Recognition of a TusA Family Sulfurtransferase by a Nanobody

A single tryptophan, the only one in its chain, marked a largely helical site on a sulfurtransferase TusA family protein from Piscirickettsiaceae. A nanobody was varied against this target, each round building on the running best. The structures and binding effects described here, however plausible, were computed and not measured.

Target sequence: MPEALEIDATGLKCPMPVIKLQQQVRRCEPGQLLKLLTTDKAAEKDVRSWCRLNRHDFLSIETLSQHQLLTIRVNAKES

Starting nanobody: QVQLVESGGGLVQAGGTLKLSCAASGSISRLPYQAWYRQAPGKQRELVASIYFLGLTKYADSVKGRFTISKDNAENTLYLRMNSLKPEDTAVYYCKAIEMEDDDEHDYWGQGTQVTVSS

A model of the two together, with the target as the first chain:
Amino acid sequence: MPEALEIDATGLKCPMPVIKLQQQVRRCEPGQLLKLLTTDKAAEKDVRSWCRLNRHDFLSIETLSQHQLLTIRVNAKES
Amino acid sequence: QVQLVESGGGLVQAGGTLKLSCAASGSISRLPYQAWYRQAPGKQRELVASIYFLGLTKYADSVKGRFTISKDNAENTLYLRMNSLKPEDTAVYYCKAIEMEDDDEHDYWGQGTQVTVSS
């Protein structure tokens, strides 16, 4: 299993967390785990929707004292 | 440099339809995010609709089901189709684009186009 790659989007508001995730996914091989750190409460919904649309796996969310940690698995691109 | 120019605004009666266009110039391929905002007199500018490069769209609750955001990459143009217009939709509408270069975000705005909906 590849090591998880962290993306720091703390302090950023919509649309920046999804933009940063989108940019990183372009560089990933299928199977890559990504951990997105967010503080904007809207980010979870946006990331879930983005993953569904792009057929990536939203694996988990952890709520920590100062941020949320979202874990995603990149899947092979359909198109 | 990205320059954005809106068009398609005007006066329309309630229940009517308008289609706004935002022509982009410069190097705009692969812009990660584009959006329409609006500002009514005495109010703060608010997000109306947005589209991410890979297809995710979002809408303000007040326009869901009535407005549709789309883009034409061949024409470098962002669109907002507005159906079932209401007087509360009266505002200046602004086109926005975000460009990312090595984690540096650059925001670009158009000059705005007026939409006025009469009863």

Numbering runs sequentially along each chain, not by an antibody scheme. All replacements were in the nanobody, which began without a reliable pose on the target.

1. The first round made the replacement Y33W in CDR1, where Tyr33 had no contacts that could be assigned. Recognition of the target was predicted to improve, and the variant became the running best. Trp33 lay against the target's Pro15 and Ile19, suggesting that the broad indole gave the nanobody a nonpolar foothold.

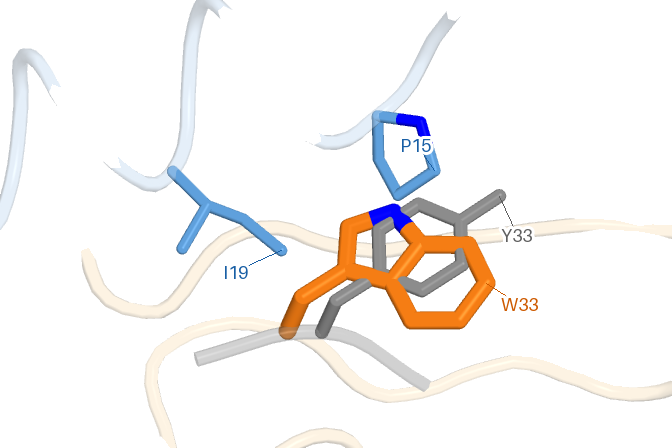
Y33W beside target Pro15 and Ile19, with the old side chain gray, the new one orange and target residues blue. The close-ups each come from a single predicted structure, whose polar contacts are dashed; a bond that most other predictions lack is treated as absent in the text.

2. P32S and W33V were made together. Pro32 had touched the target's Ile19 and hydrogen-bonded through the backbone to its Gln22, while Trp33 covered Pro15 and Ile19. The predicted effect was strongly unfavorable, and both were dropped. No dependable pose remained. Valine probably covered too little surface, although the serine may have contributed.

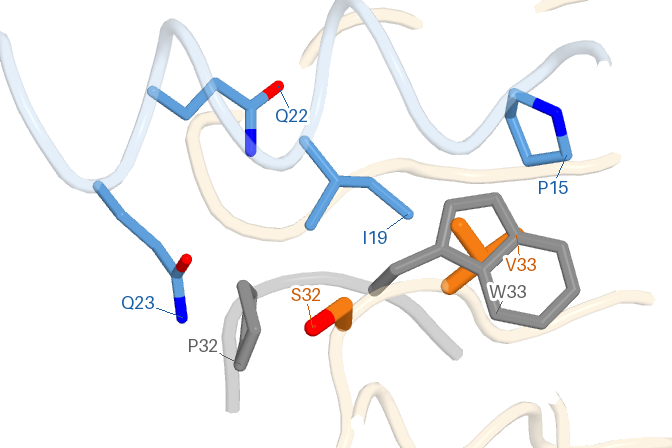
W33V and P32S with target Pro15, Ile19, Gln22 and Gln23.

3. I98L altered a CDR3 residue that rested on the target's Ile19. In this variant the modelled interaction was weakened, so Ile98 stayed. The pose became uncertain. Because the two side chains are isomers, the position of the branch presumably mattered.

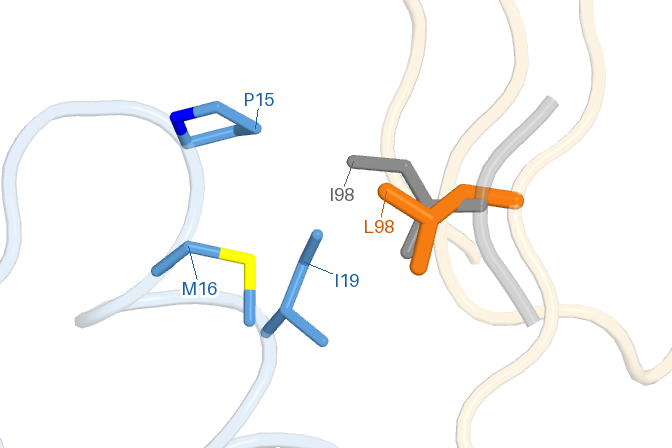
I98L near target Pro15, Met16 and Ile19.

4. L54F, G55I and L56Y in CDR2 were combined with I98L. Leu54 had contacted the target's Gln22, Trp50 and Asn54, with a backbone hydrogen bond to Gln22; Gly55 grazed target Leu53, Leu56 lay on Trp50, and Ile98 on Ile19. Predicted affinity fell sharply, and the set was discarded. No reliable pose emerged. Three enlarged neighbors may have crowded the interface, but I98L had already been unfavorable alone.

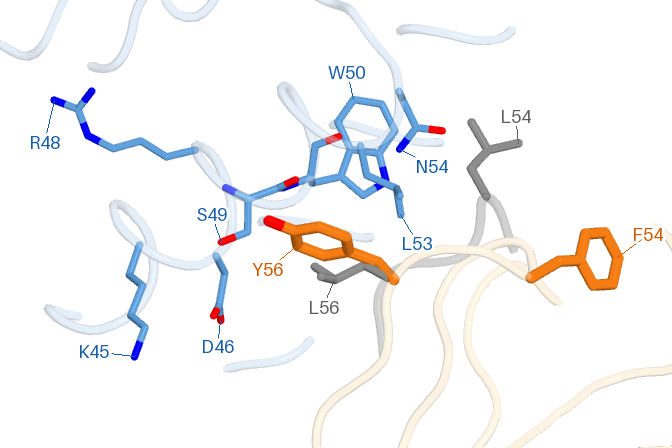
L56Y and L54F, superimposed on the earlier pose, with target Asp46, Ser49, Trp50, Leu53 and Asn54.

5. Y52R and L54W replaced Tyr52, which spanned the target's Pro15, Val18 and Ile19, and Leu54, which lay against Gln22, Trp50 and Asn54. The modelled interface bound far worse, and neither was kept. The variant had no settled pose. A charge on a nonpolar patch, or an indole in a leucine's space, could have been responsible.

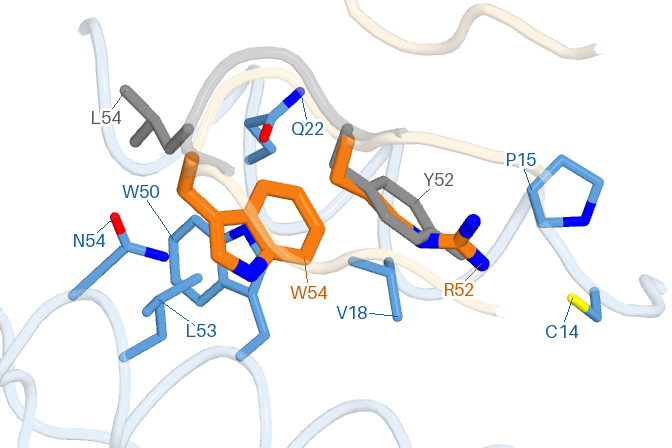
L54W and Y52R, superimposed on the earlier pose, with target Pro15, Val18, Gln22, Trp50 and Asn54.

6. R30D and P32Y changed CDR1. Arg30 had pressed against the target's like-charged Arg26, and Pro32 met Ile19 and Gln22. Recognition was predicted to continue essentially unaltered, and the running best stood. Asp30 formed a salt bridge with Arg26. Tyr32 kept the proline's contacts, reached Gln23 and Arg26, and hydrogen-bonded to the latter. Other backbone bonds appeared, but the nanobody's Leu54 lost its packing on Gln22 and its Met100 left Met16, perhaps offsetting the gains.

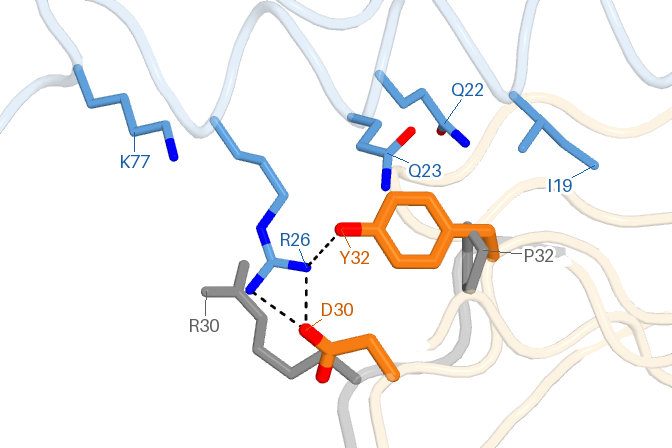
P32Y and R30D with target Ile19, Gln22, Gln23 and Arg26.

7. P32A and F53L replaced the same proline, on the target's Ile19 and Gln22, and a phenylalanine that only brushed Gln22. The predicted effect was strongly favorable, and both entered the running best. Ala32 preserved the proline's contacts, while the nanobody's Leu53 settled against Gln22 and Arg26. Leucine may have fitted their aliphatic stems better than a rigid ring, although neither replacement was tested alone.

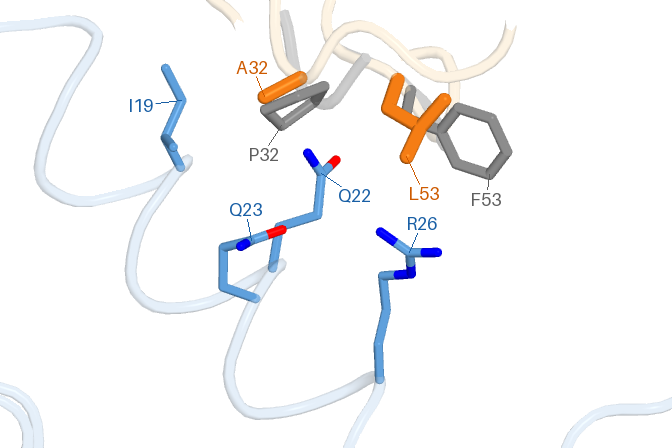
P32A and F53L with target Ile19, Gln22, Gln23 and Arg26.

8. M100E and E105Y changed CDR3, where Met100 had touched the target's Met16, Ile19 and Gln23, and Glu105 only Met16. In this variant the computed interaction was strengthened, and both were carried forward. Glu100 hydrogen-bonded to Gln23 and formed a salt bridge with Arg26, which exchanged its packing against the nanobody's Leu53 for Arg30. Tyr105 covered Met16 and Ile19 and also hydrogen-bonded to Gln23. The pair apparently sorted the chemistry, directing the acid toward positive charge and the ring toward nonpolar surface.

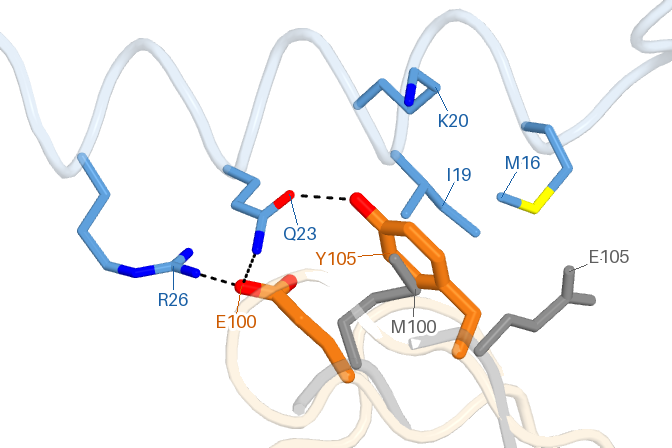
M100E and E105Y with target Met16, Ile19, Lys20, Gln23 and Arg26.

9. I28T, R30S, L31I and E99S were introduced together. Of the old residues, only Arg30 steadily touched the target, at Arg26. Predicted affinity rose, and all four joined the running best. None of the new residues made a lasting contact, so relief of the repulsion between arginines was a plausible but unisolated cause. Elsewhere in the nanobody, Ala32 shifted from Ile19 to Gln23, Leu53 regained Arg26, Leu54 traded packing on Asn54 for a backbone hydrogen bond, and Glu100 lost its bridge to Arg26.

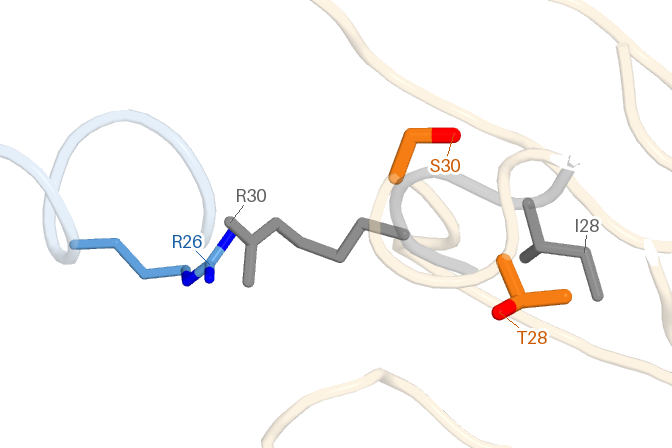
R30S and I28T with target Arg26.

10. L56I altered a leucine seated on the target's Ser49 and Trp50. The modelled interface bound far worse, and Leu56 was retained. Ile56 still touched Trp50 but met target Leu53 in place of Ser49. Branching next to the backbone probably suited this spot poorly.

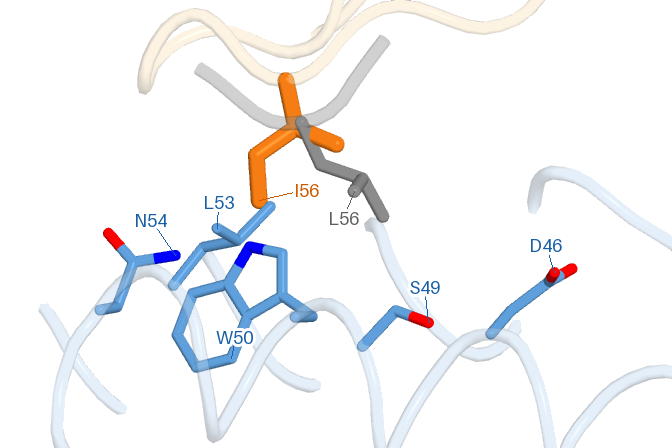
L56I with target Asp46, Ser49, Trp50, Leu53 and Asn54.

11. Y105V replaced a tyrosine that by then covered the target's Met16, Ile19 and Lys20. Recognition was predicted to deteriorate greatly, and Tyr105 stayed. Valine reached only Met16. The nanobody's Ala32 and Glu100 picked up contact with Ile19, but this seemingly could not make up for the ring's breadth.

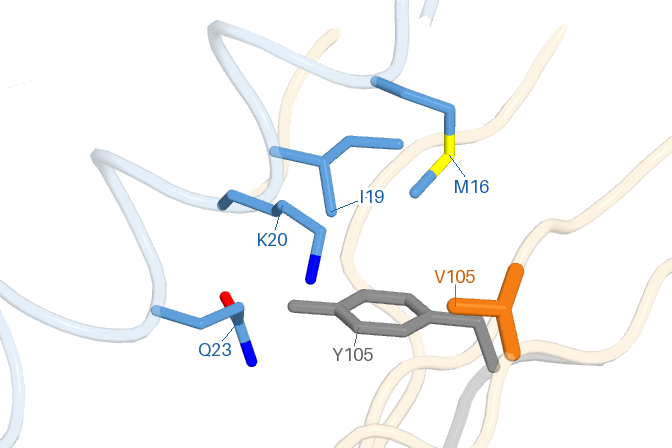
Y105V with target Met16, Ile19, Lys20 and Gln23.

12. L53H and E100L were paired. The nanobody's Leu53 had rested on the target's Arg26 and made a backbone hydrogen bond to Gln22; Glu100 hydrogen-bonded to Gln23 and now formed a salt bridge with Arg27. The predicted effect was strongly unfavorable, and both were rejected. His53 kept only the backbone bond, and Leu100 merely leaned on Gln23. Weaker engagement of the two arginines was the likely cost.

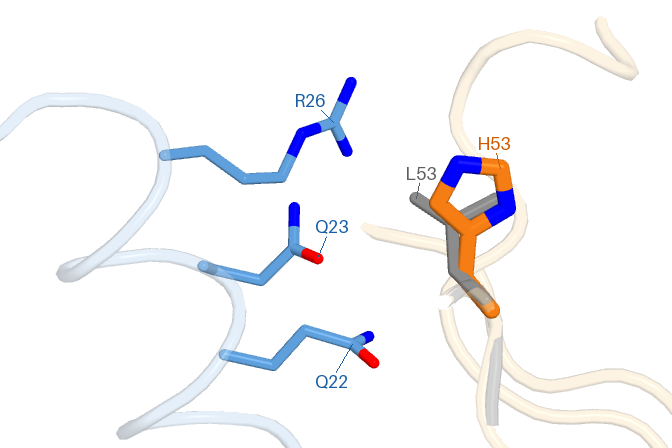
L53H with target Gln22, Gln23 and Arg26.

13. L53Y and G55F placed rings where the nanobody's Leu53 had met the target's Gln22 and Arg26, and where Gly55 skimmed target Leu53. In this variant the modelled interaction was greatly weakened, and the running best was unchanged. No trustworthy pose was found. Either ring may have been too bulky for this stretch of CDR2.

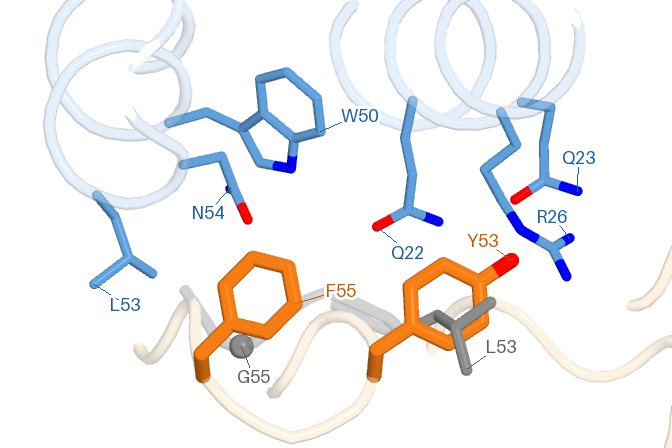
L53Y and G55F, superimposed on the earlier pose, with target Gln22, Arg26, Trp50 and Leu53.

14. G55L and D102L changed two residues at the margin of the interface, Gly55 beside the target's Leu53 and Asp102 beside its Arg27. Predicted affinity fell steeply, and both were abandoned. The pose could no longer be assigned. Such faint contacts explained little, though the loop may have needed glycine's backbone freedom, or the acid may have attracted Arg27 from a distance.

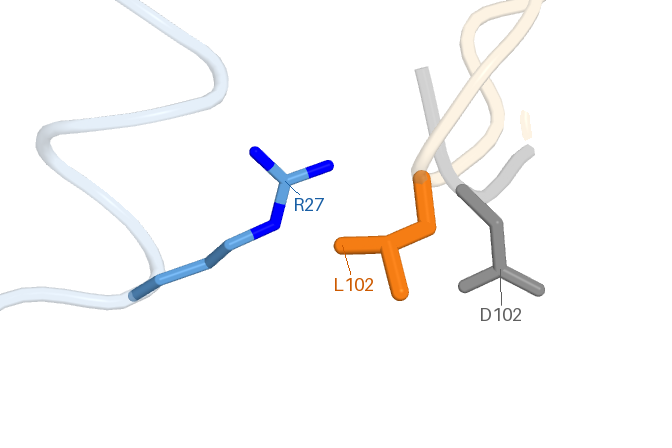
D102L, superimposed on the earlier pose, with target Arg27.

15. W33F and L54P replaced Trp33, on the target's Pro15 and Ile19, and Leu54, which packed against Gln22 and Trp50 and made backbone hydrogen bonds to Gln22 and Asn54. The modelled interface bound far worse, and neither was adopted. Phe33 kept both partners, but Pro54 touched only Asn54, and the neighboring CDR2 contacts rearranged. Proline, which lacks an amide hydrogen and constrains the backbone, was the likelier cause, though the smaller ring could have contributed.

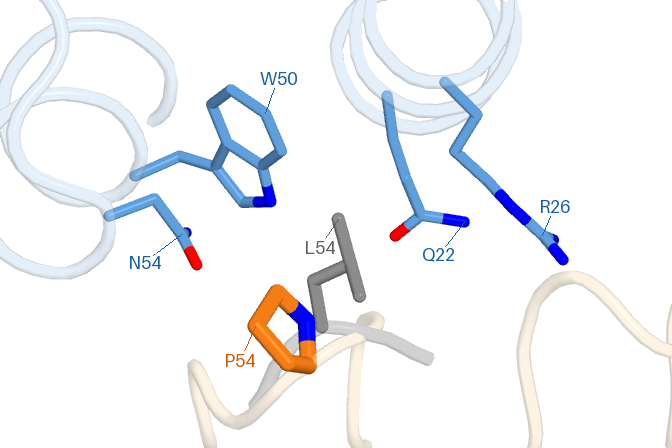
L54P with target Gln22, Arg26, Trp50 and Asn54.

16. G55V and D103E replaced the glycine beside the target's Leu53 and an aspartate that formed a salt bridge with its Arg27. Recognition was predicted to deteriorate markedly, and the pair was set aside. No convincing pose survived. Since glutamate preserved the charge, suspicion fell again on the loss of glycine, although the longer acid might also have fitted badly.

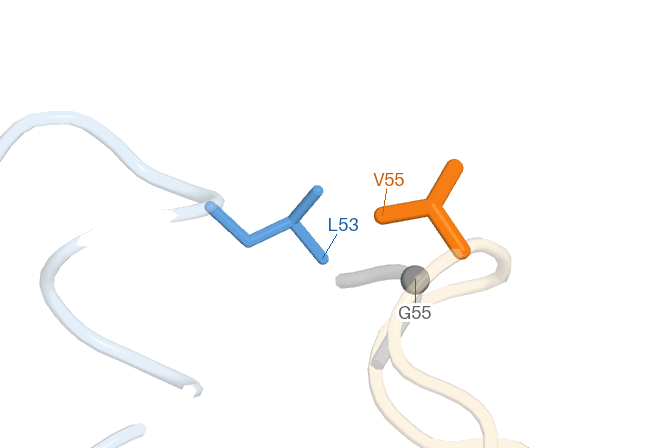
G55V, superimposed on the earlier pose, with target Leu53.

17. Y52F, L53W, K58A and Y105G were combined. Tyr52 had covered the target's Pro15, Val18, Ile19 and Trp50, and the nanobody's Leu53 met Gln22 and Arg26. Lys58 formed a salt bridge with Asp46, and Tyr105 spanned Met16, Ile19 and Lys20. The predicted effect was strongly unfavorable, and all four were discarded. The pose was left undefined. Removing the ring at 105 might have sufficed, given the valine result, but the other effects could not be separated.

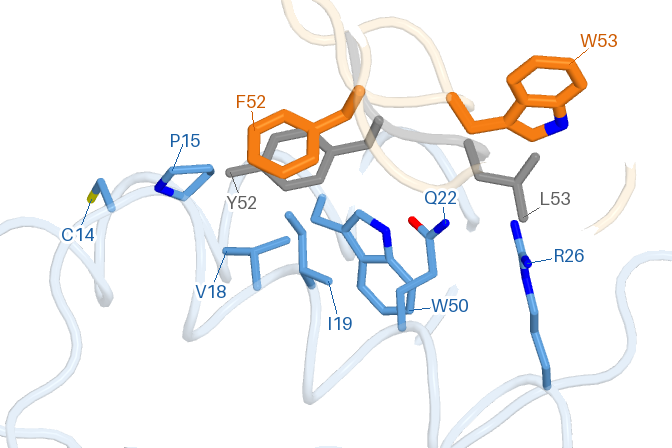
Y52F and L53W with target Pro15, Val18, Ile19, Gln22, Arg26 and Trp50.

18. L56M changed the leucine on the target's Ser49 and Trp50. In this variant the predicted interaction was roughly preserved, and the running best kept Leu56. Met56 touched the same two residues. Like leucine, and unlike isoleucine, methionine has no branch next to the backbone, which may explain the tolerance.

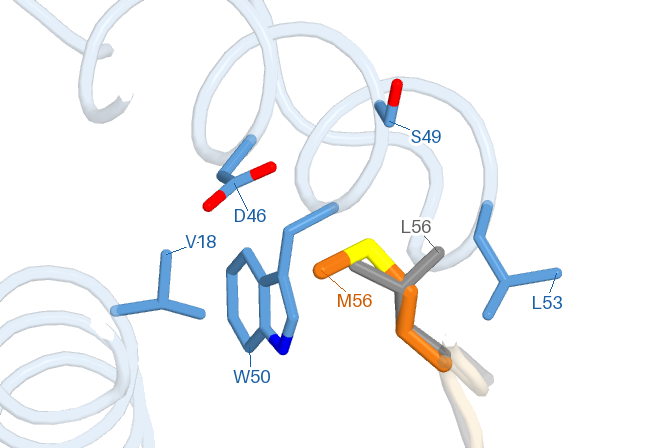
L56M with target Val18, Asp46, Ser49, Trp50 and Leu53.

The best design overall was that of round 9, carrying I28T, R30S, L31I, P32A, Y33W, F53L, E99S, M100E and E105Y. It had a confidently modelled interface and was predicted to bind far better than the start.

Final nanobody: QVQLVESGGGLVQAGGTLKLSCAASGSTSSIAWQAWYRQAPGKQRELVASIYLLGLTKYADSVKGRFTISKDNAENTLYLRMNSLKPEDTAVYYCKAISEEDDDYHDYWGQGTQVTVSS

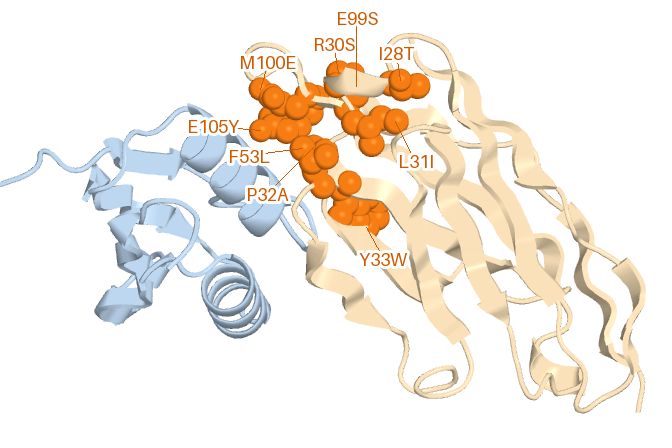
The final complex, with the target pale blue, the nanobody pale orange and side chains differing from the start as orange spheres.

The predictions favored broad coverage of the target's nonpolar patch of Pro15, Met16, Val18 and Ile19, supplied by the nanobody's Trp33, Tyr52, Ile98 and Tyr105. Around the target's Gln22 and Trp50, they favored leucines at binder positions 53 and 54 and leucine or methionine at 56, with backbone hydrogen bonds from 32, 53 and 54 to Gln22. At the edges they favored complementary charge: acids at 100 and 103 facing target Arg27, and Lys58 facing Asp46.

The clearest changes to avoid were a small side chain at binder position 105 and the isomer swaps at 56 and 98. On weaker evidence, drawn from combined replacements, the predictions also favored keeping Gly55 and avoiding rings at 53, proline or rings at 54, and positive charge beside the target's Arg26.